# Refining a minibinder against a Parafrankia NTF2 family protein

The target is a nuclear transport factor 2 (NTF2) family protein from Parafrankia, or possibly one domain of it.

Target sequence: MTAPQPGQAGPLTAQQANPLGQLNQVTRLVTTLLSAWNESDPGRRTDVLETCCAPEISYVNPISAAQGPAAVADLIGAINTQFPGIAPHRTSGIDFHHTHARFSWVMRDRAGQELLAGFDIVTLTPDQARIASVVTFFGPLPPATVTYTYEMR

Its site is largely hydrophobic. Target I79, F83, I86, L115, L116 and F138 offer nonpolar side chains, as do P62, I63 and P140 in nearby loops. Hydrogen-bond partners include Q82, Q113 and exposed stretches of backbone.

Starting minibinder, 94 residues: MISISVRLYRADSGRLASEQRLPMPKASLNQVRANARFLVRLYAGGGDVRPADPDDDDDDDEPLEQDEARAVLPVPAGGLADFNVKVTIRRRRS

Predicted starting complex, target first:
């Protein structure tokens, strides 16, 4: 992580409007987010997430939700304890428009076995410096013929 | 056509709270088993997994395998609730 440079203004902030620079920044933020899964030390994991996540980051998957980088780190840590060495590997390019990105992933264990696939939708902060939210879905989209029953009990 | 279904039933009422279908169009049966086992353990948070009761499995459908676990999960209203997680490997006849 590079320490911030106070008083650094001008051309670097103008680069935020560059569409190619935005894609590179999104790719860097996503790569950093996924790399947190490779950190075994809880303090380092939180530190990594603080470099790419907003303090108020919202993270939601089908199982649970977390708010803040420390809570996301705890969520990752619980899974890593249960499945040592498990980590997501991005399996697609990154689509990006406005402040939203999407990509697919697969969870692999230490032996390289693919245990679960899914995709994420990521939203950046308005200044595009950090990840503001992550929504995770498991599996590919179900076929159009699948019907779900809505229960009102 | 092999898929995995994940159903969450509220433990207090038996009500189906959610269902997900995960198609596995090119996976071997062993790969599907690995995914299903991973899912049930992921929902259970490292708790004990047990096979669901296999009786009453009729030959009319092709439910290949089913596992069940208790899970304590967050709910949208806030807080935690108890669920029974049922993970089923399915094969659809043509």
């Amino acid at each position: 992580m590079t320490a911030p440079q106070p008083g650094q203004a001008g051309p670097l902030t103008a680069q935020q409007a560059n569409p190619l620079g935005q894609l590179n920044q999104v790719t860097r933020l996503v790569t950093t987010l996924l790399s947190a899964w490779n950190e075994s030390d809880p303090g380092r994991r939180t530190d990594v997430l603080e470099t790419c996540c907003a303090p108020e980051i919202s993270y939601v998957n089908p199982i649970s939700a977390a708010q803040g980088p420390a809570a996301v780190a705890d969520l990752i840590g619980a899974i890593n304890t249960q499945f040592p060495g498990i980590a997501p590997h991005r399996t697609s390019g990154i689509d990006f428009h406005h402040t939203h990105a999407r990509f697919s992933w697969v969870m692999r264990d230490r032996a390289g076995q693919e245990l679960l696939a899914g995709f994420d939708i990521v939203t950046l902060t308005p200044d595009q410096a950090r990840i503001a939210s992550v929504v995770t879905f498991f599996g590919p989209l179900p076929p159009a013929t699948v019907t779900y029953t809505y229960e009102m009990r | 056509m092999i898929s995995i279904s994940v159903r969450l039933y509220r433990a207090d009422s038996g009500r189906l709270a959610s269902e997900q279908r995960l198609p596995m169009p090119k996976a071997s049966l062993n790969q599907v088993r690995a995914n299903a086992r991973f899912l049930v353990r992921l929902y259970a948070g490292g708790g004990d997994v047990r096979p669901a009761d296999p009786d009453d499995d009729d030959d009319d459908d092709e439910p290949l395998e089913q596992d069940e676990a208790r899970a304590v999960l967050p709910v949208p209203a806030g807080g935690l609730a108890d669920f029974n997680v049922k993970v089923t490997i399915r094969r659809r006849r043509s």

Every structure here is a prediction, and every binding outcome is inferred from those models, with nothing measured.

The binder initially meets the target mainly through helix 1, where Q31, N35 and R41 form hydrogen bonds and F38, L39, L42 and Y43 supply packing. Binder L22 and P23 on strand 2 and L73 and P74 on strand 3 extend the interface. Each candidate is made from, and compared with, the working design, meaning the best one so far.

## 1. E19I

E19I is predicted to make the binder hold the target about as well as before. On strand 2, the glutamate only grazes target Y148, whereas isoleucine rests against the ring. Elsewhere, binder P23 reaches target P142 and binder L39 reaches target F138, while binder N35 loses its hydrogen bond to the backbone of target E114. The added packing brings no net benefit, so the starting sequence remains the working design.

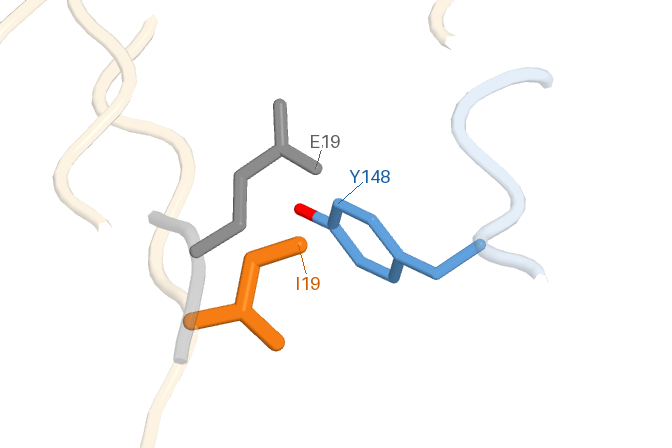
E19I beside target Y148, with the old side chain in gray, the new one in orange and the target in blue. Throughout, dashed lines are the polar contacts of just the one model drawn; the text follows the consensus of the predictions, so the two can differ.

## 2. F38H

Where F38H is made, predicted affinity slips. The phenylalanine projects from helix 1 into a hydrophobic cluster of target F83, I86, L115 and L116. With histidine, the binder cannot be placed reliably. A smaller, more polar ring probably suits these oily neighbors poorly, and F38 stays.

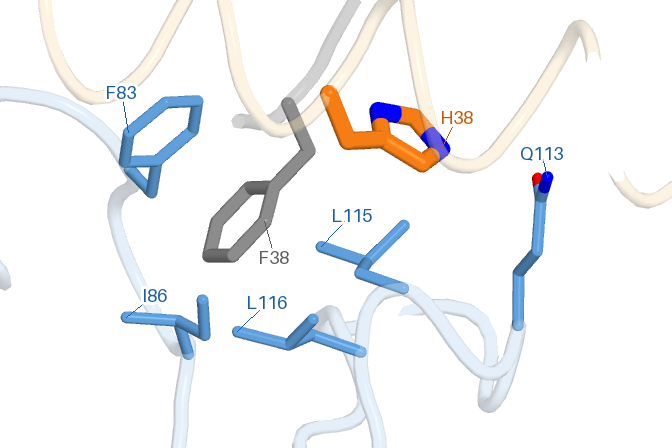
F38H among target F83, I86, L115 and L116.

## 3. R41F

R41F likely makes the binder neither tighter nor looser than the working design. R41, on helix 1, lies against target F83 and hydrogen-bonds through its own backbone to target Q82. Phenylalanine keeps the F83 contact without that bond. Again binder L39 gains target F138 and binder N35 loses its hydrogen bond. Gains and losses may cancel, and the mutation is not kept.

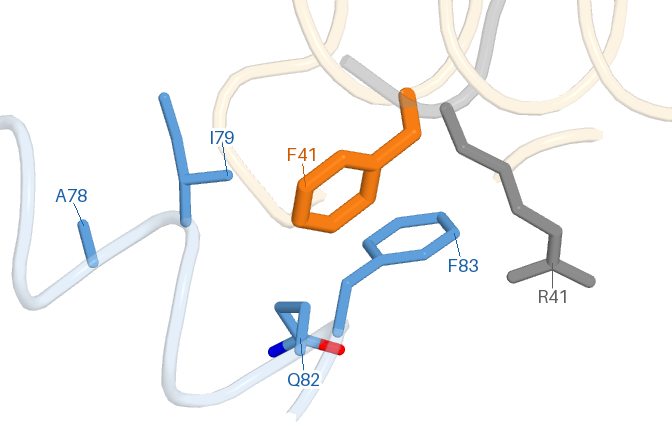
R41F near target I79, Q82 and F83.

## 4. R15L and N35W

R15L with N35W — computed call: no real difference. Binder R15, in a loop, only brushes target E151, and leucine there finds no lasting partner. On helix 1, W35 gives up the hydrogen bond to the backbone of target E114 but spreads from target L115 onto L116 and A117. Binder L39 also picks up target F138. Broader packing may offset the lost bond, although the two mutations cannot be judged separately. Neither is carried forward.

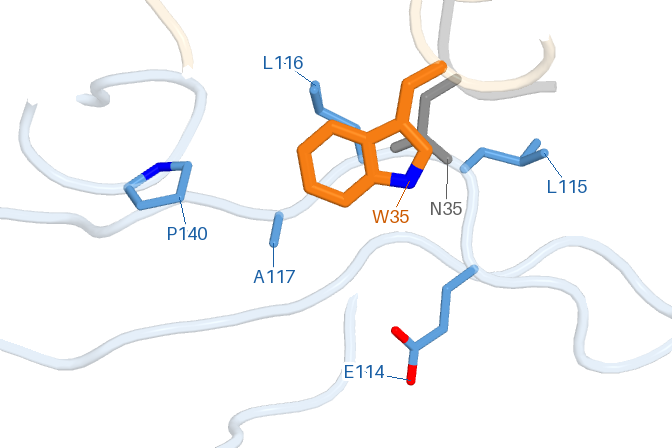
N35W alongside target E114, L115, L116 and A117.

## 5. A34L

Following A34L, the binder is expected to bind about as tightly as the working design. Alanine on helix 1 scarcely reaches target Q113 and L115, and leucine settles against both. Binder Q20, R21 and L39 gain contacts with target P62, V146 and F138, respectively, while the hydrogen bond from binder N35 disappears. Filling this space with hydrocarbon seems insufficient, and the working design is unchanged.

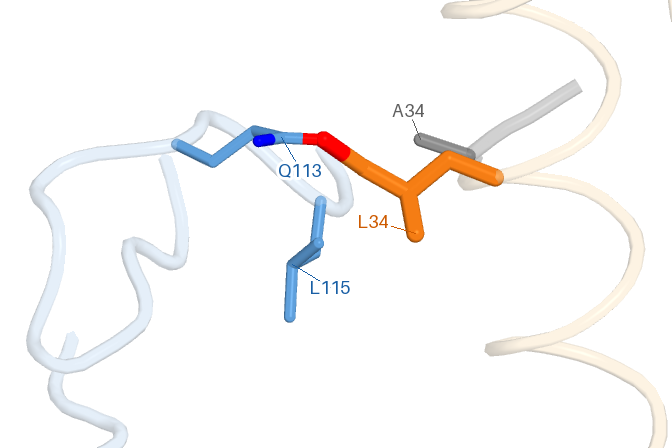
A34L next to target Q113 and L115.

## 6. Y43W

Y43W binding outlook: likely positive. Tyrosine on helix 1 contacts target I63 and F138. Tryptophan keeps both and adds target P62, so its larger ring system plausibly covers this nonpolar patch more fully.

Binder Q20 also meets target P62, and binder L39 meets target F138. Binder N35 loses its hydrogen bond, and binder P74 leaves target S64. Most of these shifts also occur in neutral candidates, which points to the tryptophan's own packing as the likelier cause. Y43W enters the working design.

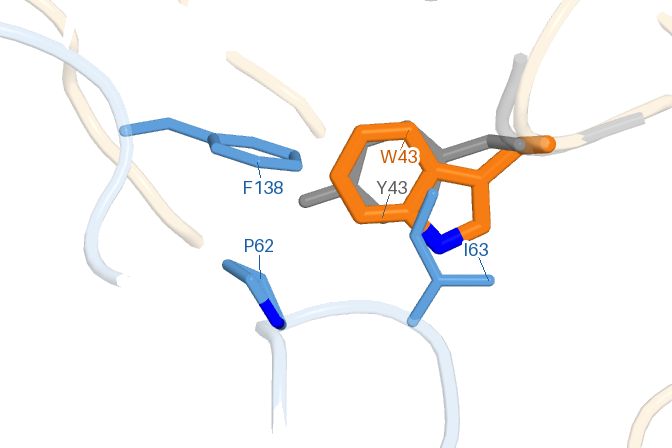
Y43W with target P62, I63 and F138.

## 7. F38L

F38L is predicted to make the binder hold the target far worse. Phenylalanine's fit against target F83, I86, L115 and L116 gives way to a complex with no dependable arrangement. Leucine is hydrophobic too, so the cluster appears to need something more, probably the size and flat face of the ring. The mutation is dropped.

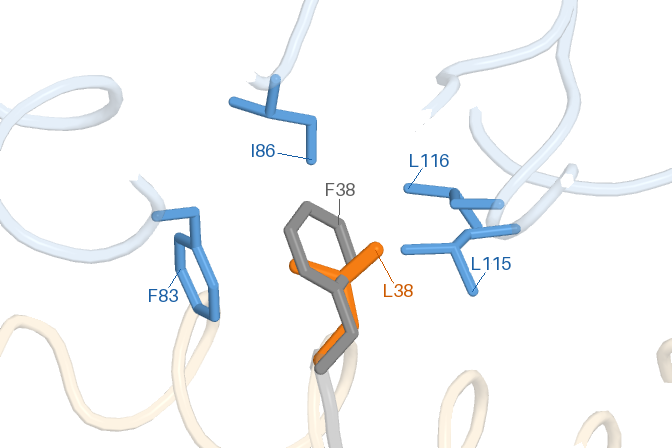
F38L amid target F83, I86, L115 and L116.

## 8. F38R

With F38R in place, modelled affinity falls steeply. A flexible, charged side chain replaces the ring that sits among target F83, I86, L115 and L116, and the binder's position becomes uncertain. Stripping water from a charge to bury it among nonpolar groups is costly, which is a reasonable explanation here. The working design keeps F38.

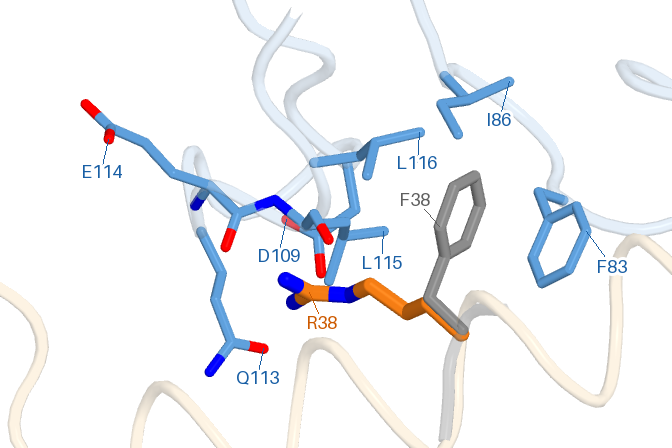
F38R laid onto the earlier design's pose, near target F83, I86, D109, L115 and L116.

## 9. L39F and R92E

L39F and R92E together likely make a much looser binder than the working design. Binder L39 on helix 1 fits against target L116 and F138, while binder R92 on strand 4 only skims target T145. The candidate yields no trustworthy docking. Crowding by the larger ring at position 39 is plausible, but the charge reversal at 92 could also contribute. Both are set aside.

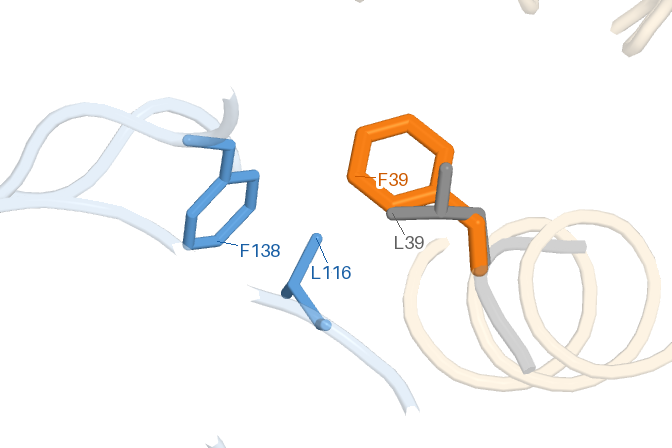
L39F beside target L116 and F138.

## 10. F38R and R41E

F38R with R41E — predicted call: far worse. Before mutation, these helix 1 residues both touch target F83, with F38 filling the hydrophobic cluster and the R41 backbone bonding to target Q82. Afterward, no convincing binding mode emerges. F38R is already very damaging alone, so this shows only that R41E does not rescue it. Neither is retained.

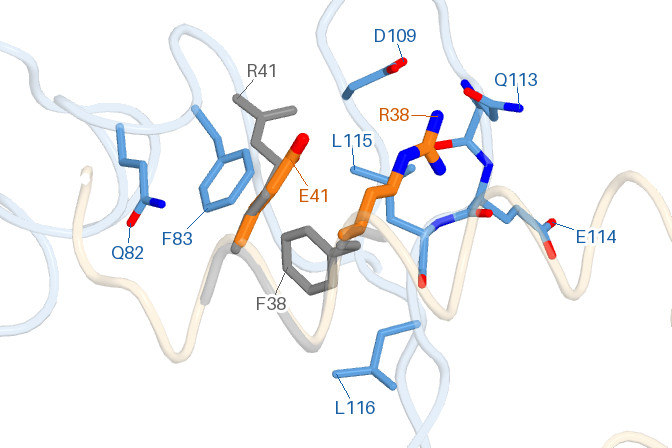
F38R and R41E laid onto the earlier design's pose, near target Q82, F83, L115 and L116.

## 11. R41Y

Following R41Y, the binder is expected to bind much less tightly. Arginine engages target Q82 and F83, but the tyrosine model is too uncertain to assign contacts. The contrast with the neutral R41F is unexplained: the added hydroxyl may matter, or the presence of W43, which that earlier candidate lacks. R41 stays.

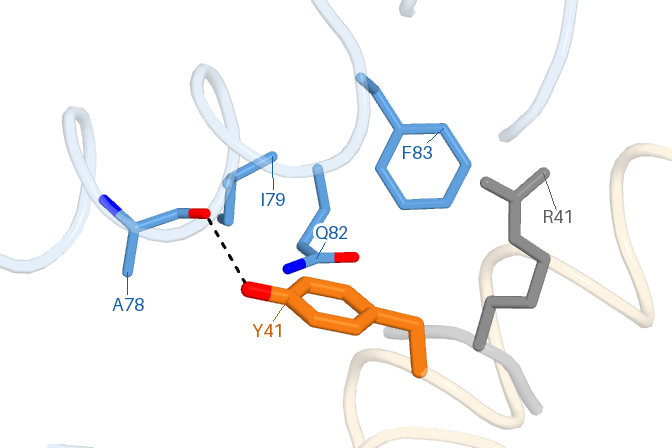
R41Y near target A78, I79, Q82 and F83.

## 12. R41L

R41L binding outlook: likely negative. Leucine still leans on target F83, but the binder's backbone hydrogen bond to target Q82 is gone. A side chain can influence such a bond by changing how its helix sits. R41F loses the same bond without penalty, however, so that loss is at most part of the explanation. Arginine is kept.

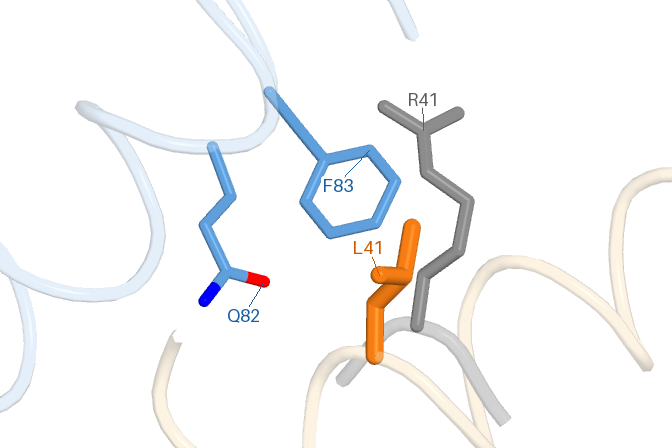
R41L with target Q82 and F83.

## 13. P25R and L42M

P25R and L42M are predicted to make the binder hold the target far worse. Binder P25, in a loop, has only glancing contact with target P140, while binder L42 on helix 1 nestles among target I63, I79 and F138. The double mutant has no well-defined placement. Losing proline may loosen the loop, or methionine may fit less snugly than branched leucine. The causes cannot be separated, and both mutations are discarded.

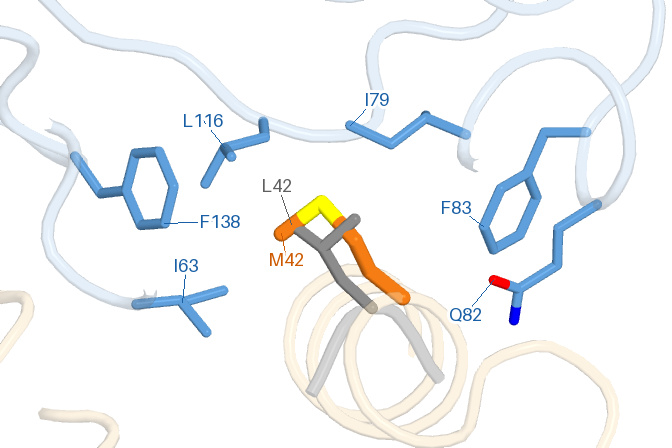
L42M among target I63, I79, F83 and F138.

## 14. A34D

Where A34D is made, computed affinity drops. Alanine makes only faint contact with target Q113 and L115, and aspartate adds a hydrogen bond to Q113. That bond may not repay the cost of holding a short, charged side chain near the nonpolar L115. The working design does not change.

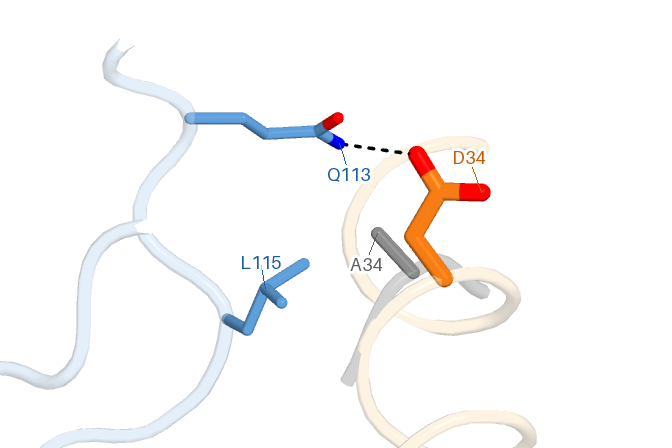
A34D next to target Q113 and L115.

## 15. A34H

A34H likely makes the binder looser than the working design. Histidine hydrogen-bonds to target Q113 and presses against both Q113 and L115, which alanine hardly reaches. These contacts look favorable and do not explain the decline, a reminder that a fuller interface need not be a better one. The mutation is left behind.

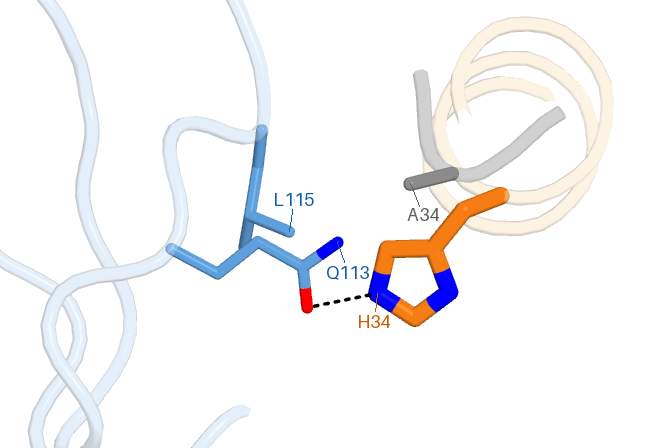
A34H beside target Q113 and L115.

## 16. L22Y and N35T

L22Y with N35T — modelled call: better. On strand 2, tyrosine keeps leucine's contact with target F138 but loses G139. On helix 1, N35 by now only brushes target E114, L115 and L116. Threonine hydrogen-bonds to the backbone of L115 and fits against L115 and L116. Binder Q20, meanwhile, parts from target P62.

Threonine carries both a hydroxyl and a methyl group, a sensible match for a strand offering polar backbone beside hydrophobic side chains. Neither mutation is tested alone, so the credit belongs to the pair. Both join Y43W in the working design.

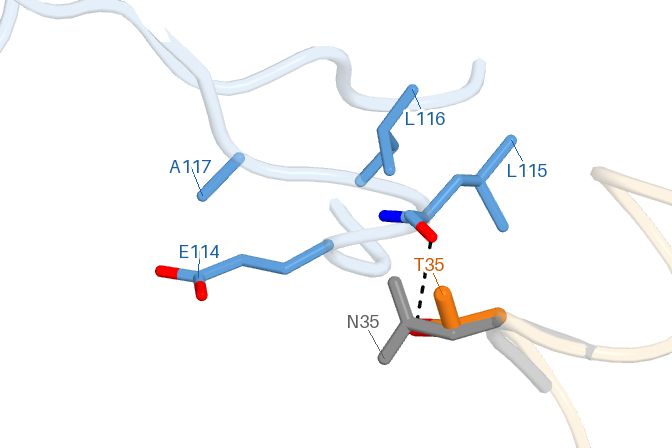
N35T alongside target E114, L115, L116 and A117.

## 17. A34R

Following A34R, the binder is predicted to bind more tightly. Alanine in the working design just grazes target Q113. Arginine lies along Q113 and L115 and hydrogen-bonds to both Q113 and the backbone of target E114. Binder Q31 also gains packing against E114.

Reach and mixed chemistry may explain this, since arginine's hydrocarbon stem can pack while its tip finds polar partners. Leucine offers only packing, and neither aspartate nor histidine bonds to the E114 backbone. Those candidates lack L22Y and N35T, though, so the comparison is imperfect. A34R is carried forward.

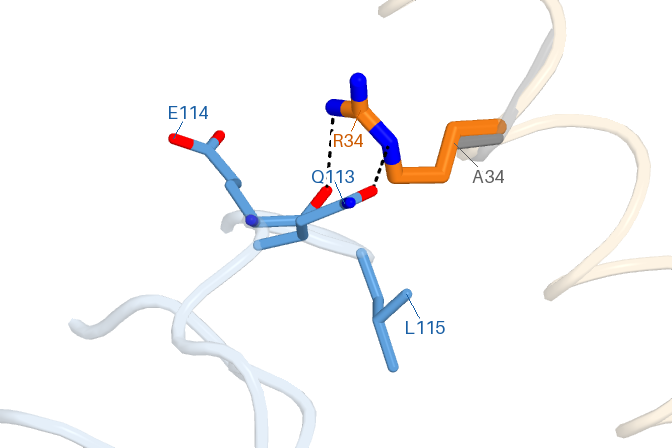
A34R with target Q113, E114 and L115.

## 18. F38Y

F38Y binding outlook: likely negative. Tyrosine touches target F83, I86, L115 and L116 just as phenylalanine does, so the contacts alone do not account for the loss. Its hydroxyl gains no hydrogen bond to the target, and an unpaired polar group is probably unwelcome in this hydrophobic cluster. F38 is retained.

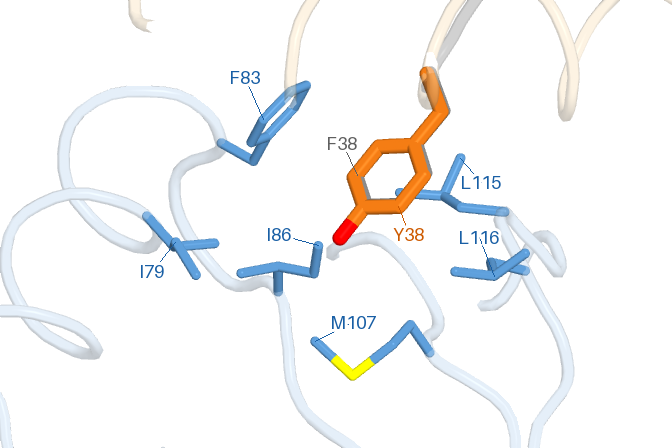
F38Y among target F83, I86, M107, L115 and L116.

## The final design and what the target favors

The best design overall is candidate 17, which carries L22Y, A34R, N35T and Y43W. It is predicted to bind far better than the starting minibinder, and its interface is modelled with confidence.

Final sequence: MISISVRLYRADSGRLASEQRYPMPKASLNQVRRTARFLVRLWAGGGDVRPADPDDDDDDDEPLEQDEARAVLPVPAGGLADFNVKVTIRRRRS

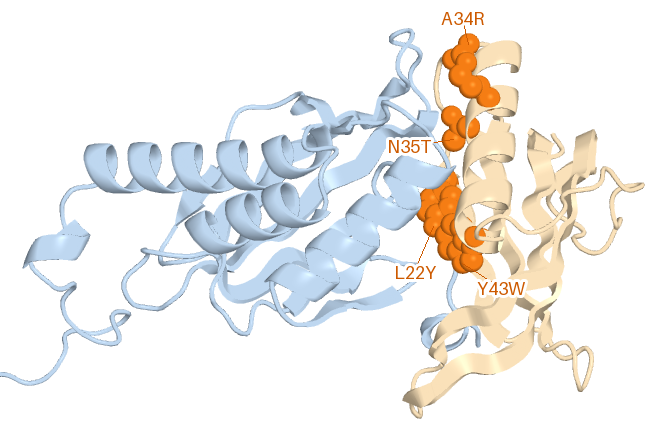
The whole final complex, with the target in pale blue, the binder in pale orange and side chains that differ from the start as orange spheres.

The predictions favor a binder helix with a closely fitted hydrophobic face. Position 38 wants phenylalanine against target F83, I86, L115 and L116. Position 43 prefers tryptophan to tyrosine across target P62, I63 and F138. Leucines at 39 and 42 complete this face and are prudent to keep, although their replacements are tested only alongside other mutations. From strand 2, binder Y22 and P23 cover target F138 and P140.

Beside that face, the models favor residues that both pack and hydrogen-bond. Binder Q31, R34 and T35 engage the target's Q113 to L115 segment, largely bonding to its backbone, while binder R41 holds target Q82 and F83.

The predictions argue against smaller, polar or charged replacements at binder position 38, even tyrosine. They also disfavor aspartate or histidine at 34 and tyrosine or leucine at 41. Extra hydrophobic contact alone, as at positions 19 and 34, brings no expected gain in affinity.